A nanobody against a PH domain-containing protein from Actinocrispum wychmicini

An arginine flanked by an aspartate and a glycine marked the binding site on the target, a Pleckstrin Homology (PH) domain-containing protein from Actinocrispum wychmicini. It lay on a strand where the CDR2 and CDR3 loops of the starting nanobody met. All structures and binding effects described here were computed, and none was measured.

Target sequence: MLGDVVLGTILLIVILSRRSYHASGPLVIDADGIRWNTGGHDRGIRWDSVQRVRLTGSGIGARIIVWYQPGITPPKPTRRGPYDSYVLLQPAALFGRGPYQPVNEHVRQALAAFAGDKYTQ

Starting nanobody: QVQLQESGGGLVQTGGSLRLSCKASGRTSSIKNMAWSRQAPGKQREFVASISRSDGLAYYSGSVKGRFTVSRDNAKETVYLQMNDLKPEDSAVYYCAASTKILPSRDLSEYDYWGRGTQVTVSS

Modelled complex:
Amino acid sequence: MLGDVVLGTILLIVILSRRSYHASGPLVIDADGIRWNTGGHDRGIRWDSVQRVRLTGSGIGARIIVWYQPGITPPKPTRRGPYDSYVLLQPAALFGRGPYQPVNEHVRQALAAFAGDKYTQ
Amino acid sequence: QVQLQESGGGLVQTGGSLRLSCKASGRTSSIKNMAWSRQAPGKQREFVASISRSDGLAYYSGSVKGRFTVSRDNAKETVYLQMNDLKPEDSAVYYCAASTKILPSRDLSEYDYWGRGTQVTVSS
């Protein structure tokens, strides 16, 4: 199981999916927003609720952090990040295997493709 | 398959407070998001607030932000709307709604289940 296999796996194709009804897997980033599952619970946020989004950190510790639009009350329990951000999720943790660089790079590509000017870095 | 029952409406003076409740029954495990809307006579129904059942992510319309608070008690299958600093323009029938879609929405057409409503009247 090497980086080339992880890079081409079907799980990472879901990150770049453009259709919400057809997306499956632990993490979907598409034109509608971000969806993921934690502990059997489906979670999601639309882009219109996000002011800014970044992927911060590296390796298995990398995290998607967000700044919410005004009028949004963050999820509970609340997990704060740097610069008054909130931690949304850790991409590597959702796949249940060890840390893989391709997951983080595919997340960056998906954010660049779908988050518009809300994505910096 | 999902029934929603609102309660807690009434008559209150300007500046007063009310707390609305919405109890869900039936196939409630499929519900992902719940919302409050309201409709005044002669006006279109409008979005008020929403809350995610899984993590409490909440959104408020601009007209109620800072005055209203939506909350949930998943053990009771109940969502609440705490309404403070009430104004005459808040007078309306308030409806509870529920959606099976993962992404929360301020678009009322995304909500599959609706309650019968509870009247809120704010006197000047």

Residues are numbered sequentially along each chain, without an antibody scheme. The arginine, target R43, formed a salt bridge with binder D55. CDR3 covered the surrounding strand, CDR1 reached target D42, and CDR2 followed the target loop from G71 to K76. Each mutant was compared with its parent, the best design at that point.

The CDR3 replacement P104Y was predicted to destabilize the complex greatly. The proline backbone had formed a hydrogen bond with target R46, whereas the tyrosine mutant could not be placed reliably. A large aromatic ring may have fitted poorly here.

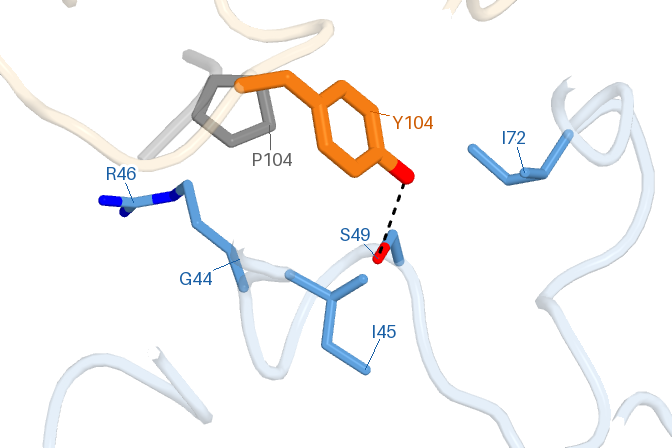
P104Y near target G44, I45 and R46, with the old side chain in gray, the new one in orange and target residues in blue. Dashes in these pictures mark polar contacts in a single prediction; the text follows the consensus of the predictions, so the two can differ.

K32R, in CDR1, left the predicted stability essentially unchanged, and the parent was retained. Lysine and arginine both formed a salt bridge with target D42, suggesting that either positive group could serve this carboxylate.

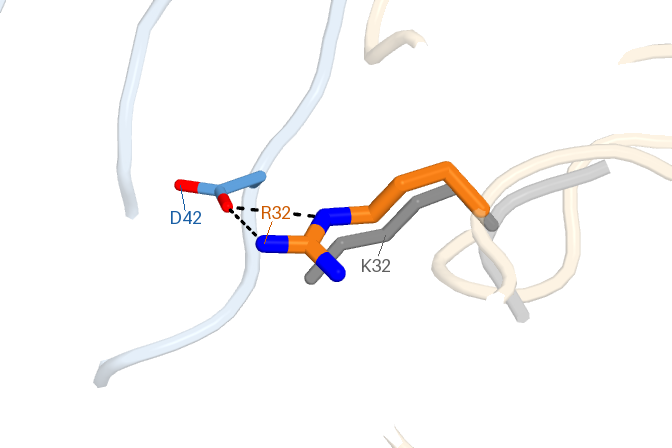
K32R beside target D42.

P104L was predicted to stabilize the complex, and this mutant became the parent. The backbone hydrogen bond to target R46 gave way to only a glancing contact, so the interface did not explain the gain. Leucine may have relaxed the constraint that proline placed on CDR3 without adding the bulk of tyrosine.

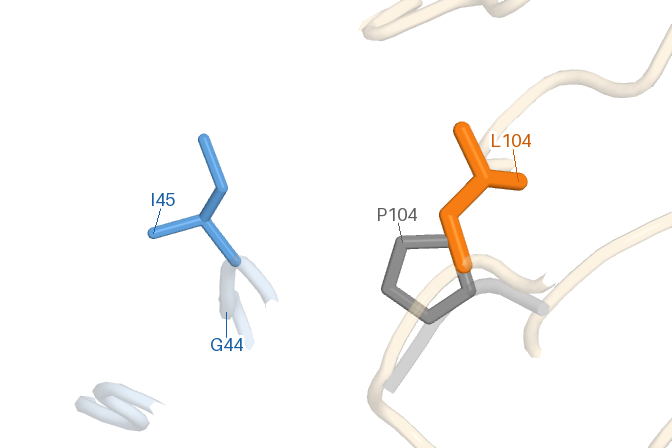
P104L near target G44 and I45.

With K32N, the complex was predicted to be strongly destabilized. The lysine had paired with target D42, and no dependable binding arrangement emerged without it. Asparagine is shorter and neutral, and probably lacked the reach and charge that lysine and arginine shared.

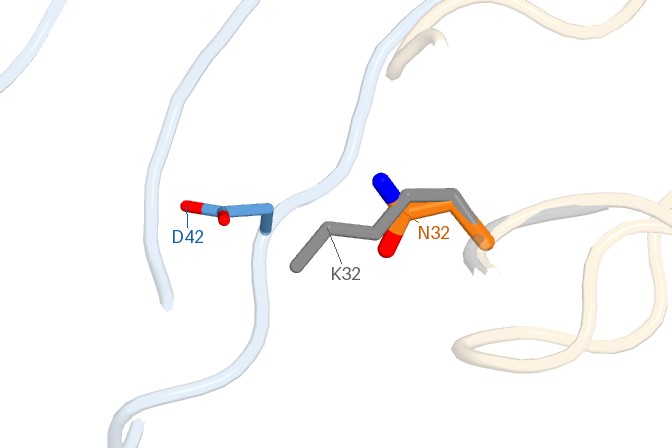
K32N beside target D42, overlaid on the parent's pose.

Together, A58S in CDR2 and I102W in CDR3 were predicted to stabilize the complex, and both were carried forward. Binder S58 kept the main-chain hydrogen bond with target T73. Like isoleucine, the tryptophan lay against target R35, D42 and R43, but it also reached W36 and hydrogen-bonded to the R43 backbone. Its broad ring and hydrogen-bond donor offered a plausible explanation, although neither replacement was tested alone.

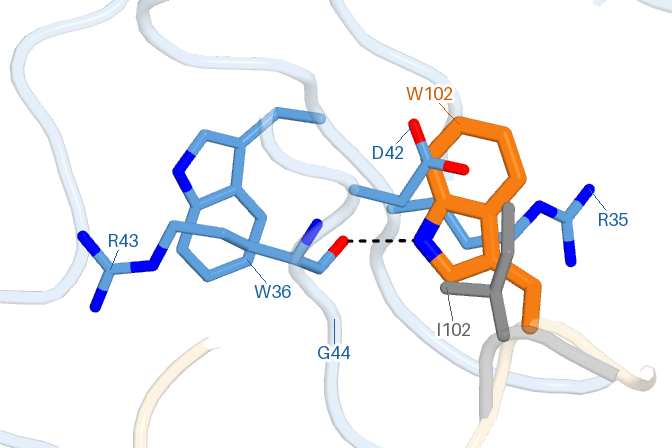
I102W among target R35, W36, D42, R43 and G44.

The CDR3 pair W102F and L103F was predicted to destabilize the complex severely. Binder F102 touched target R35, D42, R43 and G44, but lost the W36 contact and the hydrogen bond to R43. Binder F103 kept the leucine's target neighbors, D32, R35, G44, I45 and R46. A new salt bridge between binder E110 and target R46 did not compensate. The missing donor, a poorer fit at 103, or both could have been responsible.

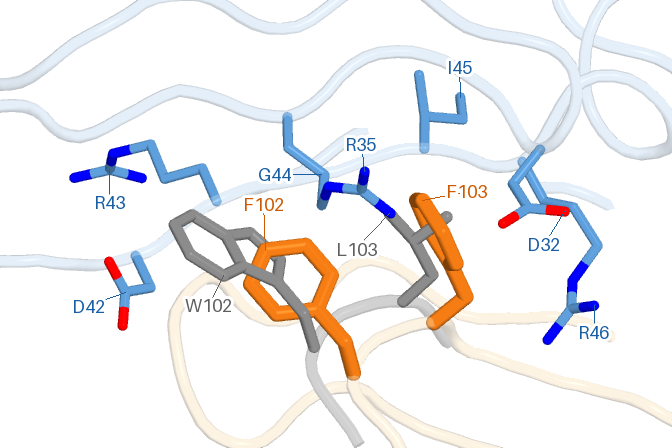
W102F and L103F with target D32, R35 and D42 through R46.

A large destabilization was predicted for the CDR3 replacements L103D and L104E. In the parent, L103 nestled between target R35 and the G44 to R46 segment, while L104 only grazed R46. The mutant had no well-defined position on the target. Despite the nearby arginines, carboxylates may have been poor substitutes for nonpolar packing, particularly close to target D32.

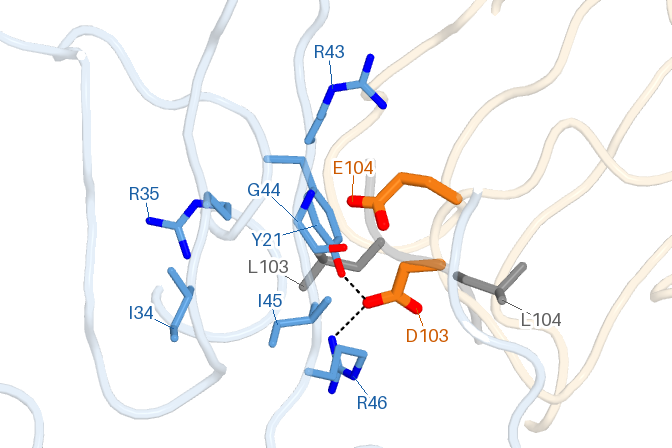
L103D and L104E near target R35 and R43 through R46.

Combining S54K in CDR2 with L103K in CDR3 was predicted to destabilize the complex greatly. Binder S54 had hydrogen-bonded to the backbone of target D42, and L103 had sat between target R35 and R46. The new contacts could not be assigned with confidence. Lysine may have been too long at 54 or repelled by the arginines at 103.

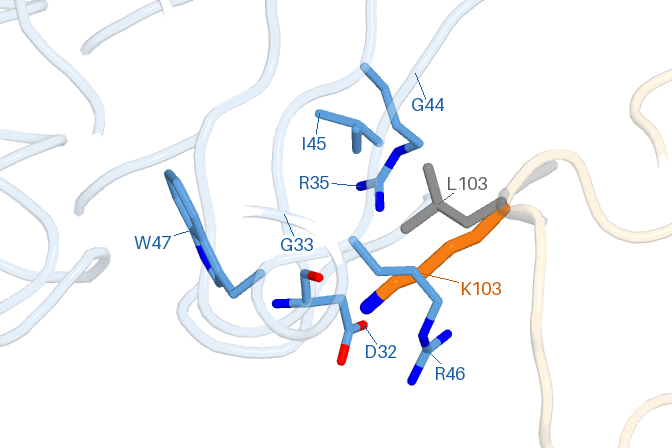
L103K overlaid on the parent's pose near target D32, R35, I45 and R46.

The mutant carrying K32S in CDR1 and W102Y in CDR3 was predicted to form a far less stable complex. No reliable pose was found. Serine removed the charge that had paired with target D42, and tyrosine may not have reproduced the tryptophan's packing or its bond to the target R43 backbone. The two effects could not be separated.

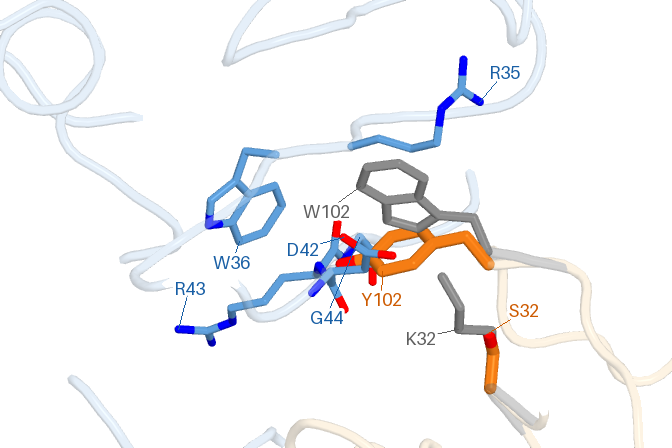
K32S and W102Y overlaid on the parent's pose near target R35, W36, D42 and R43.

S58T, in CDR2, was predicted to destabilize the complex sharply. Both alanine and serine had supported a main-chain hydrogen bond with target T73, but threonine left the nanobody's placement uncertain. That bond needs no particular side chain, so it did not account for the loss. Threonine's branch may have disturbed the local backbone.

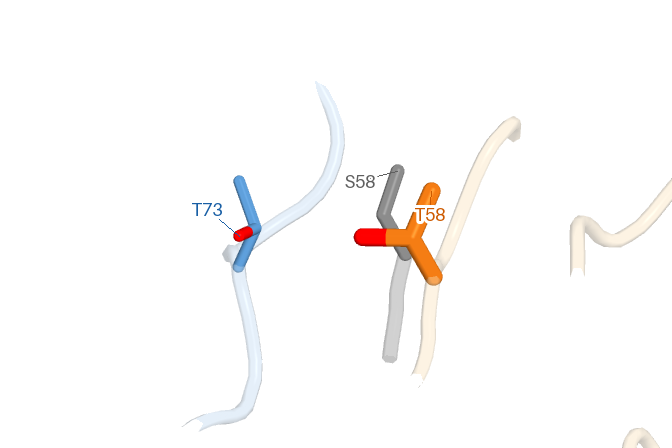
S58T beside target T73.

The CDR2 replacement D55L was predicted to be strongly destabilizing. Aspartate had paired with target R43, rested against P75 and shared a backbone hydrogen bond with K76. The leucine mutant yielded no trustworthy interface, probably because a hydrocarbon side chain could not answer the arginine's charge.

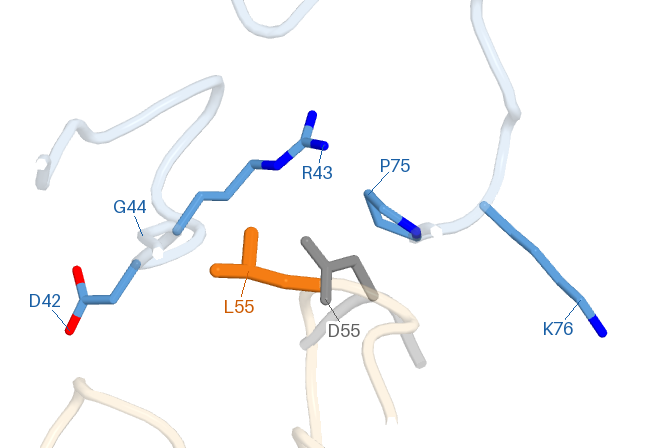
D55L overlaid on the parent's pose near target R43, P75 and K76.

S54E and L103I, in CDR2 and CDR3, were together predicted to destabilize the complex severely. With the mutant's pose unresolved, neither the serine's bond to the target D42 backbone nor the leucine's packing around target I45 had an identifiable counterpart. Glutamate may have been repelled by D42, and isoleucine, which branches closer to the backbone, may have fitted less well.

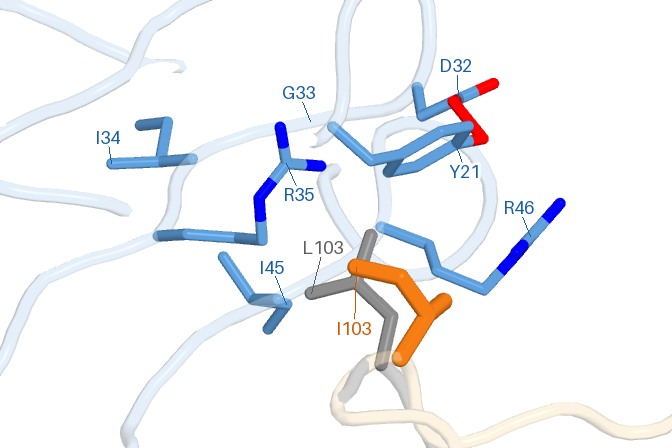
L103I overlaid on the parent's pose near target D32, R35, I45 and R46.

For the CDR2 pair D55Y and Y59F, the prediction was a greatly destabilized complex. The mutant could not be positioned with confidence. It lacked both the charge that had engaged target R43 and the hydroxyl of the ring lying on target G71 and I72. Given the D55L result, losing the aspartate may have been sufficient, leaving the role of Y59F open.

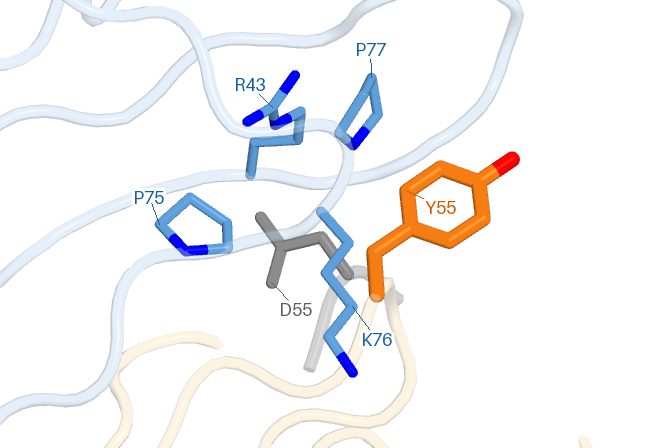
D55Y overlaid on the parent's pose near target R43, P75, K76 and P77.

Y59L alone was predicted to destabilize the complex greatly. The CDR2 tyrosine had covered target G71 and I72, and no convincing binding mode was obtained with leucine. This stretch of loop appeared to suit a flat ring better than a branched aliphatic group.

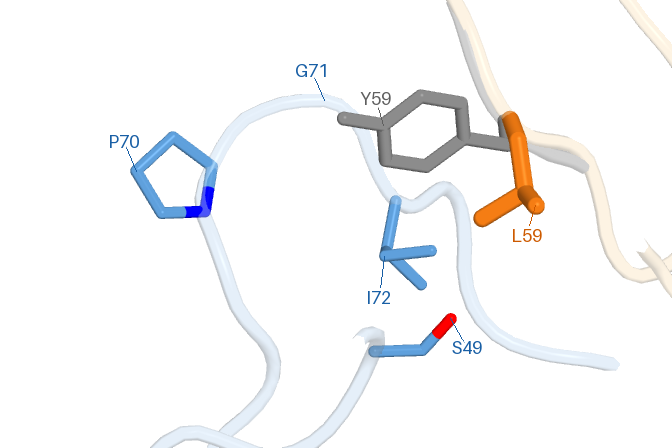
Y59L near target P70, G71 and I72.

The CDR1 replacements K32R and M34S were predicted to stabilize the complex, and both were kept. Binder R32 preserved the salt bridge with target D42, neither residue at binder position 34 touched the target consistently, and binder W102 no longer packed against target R43. These contacts did not explain the gain. Because K32R had been neutral in an earlier parent, an indirect effect of M34S on loop shape was plausible, but it was not isolated.

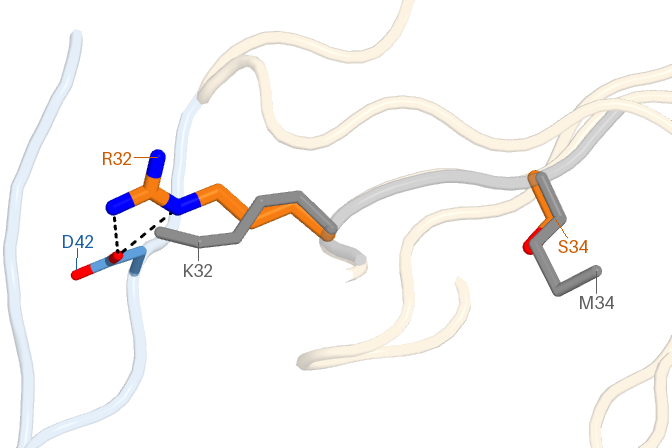
K32R and M34S with target D42.

This last mutant was the best design overall. It carried K32R, M34S, A58S, I102W and P104L, and its complex was modelled with confidence and predicted to be far more stable than the starting one.

Final nanobody: QVQLQESGGGLVQTGGSLRLSCKASGRTSSIRNSAWSRQAPGKQREFVASISRSDGLSYYSGSVKGRFTVSRDNAKETVYLQMNDLKPEDSAVYYCAASTKWLLSRDLSEYDYWGRGTQVTVSS

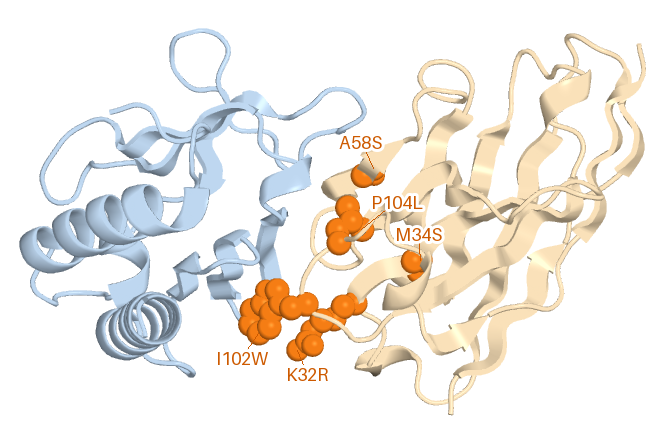
The whole final complex, with the target in pale blue, the binder in pale orange and side chains that differ from the start as orange spheres.

Along the target strand, the predictions favored complementary charges: lysine or arginine at binder position 32 for target D42, and aspartate at 55 for target R43. In CDR3 they favored tryptophan at 102, lying on target R35 and D42 and bonding to the R43 backbone, beside leucine at 103 against target G44 to R46. Along the target loop, they favored a small, unbranched residue at binder position 58 and tyrosine at 59. The best design also kept a small polar serine at 54, and held L104 and S34 without steady target contacts.

Other contacts were present but never varied: binder R106 paired with target D48, binder L57 rested on target P74 and P75, and framework Y60 and K65 met target G71. The predictions argued against removing the charge at binder position 32 or 55, and against threonine at 58, leucine at 59 or tyrosine at 104. They also disfavored smaller aromatics at 102, long charged residues at 54 and every alternative tried at 103, although that evidence came only from paired replacements.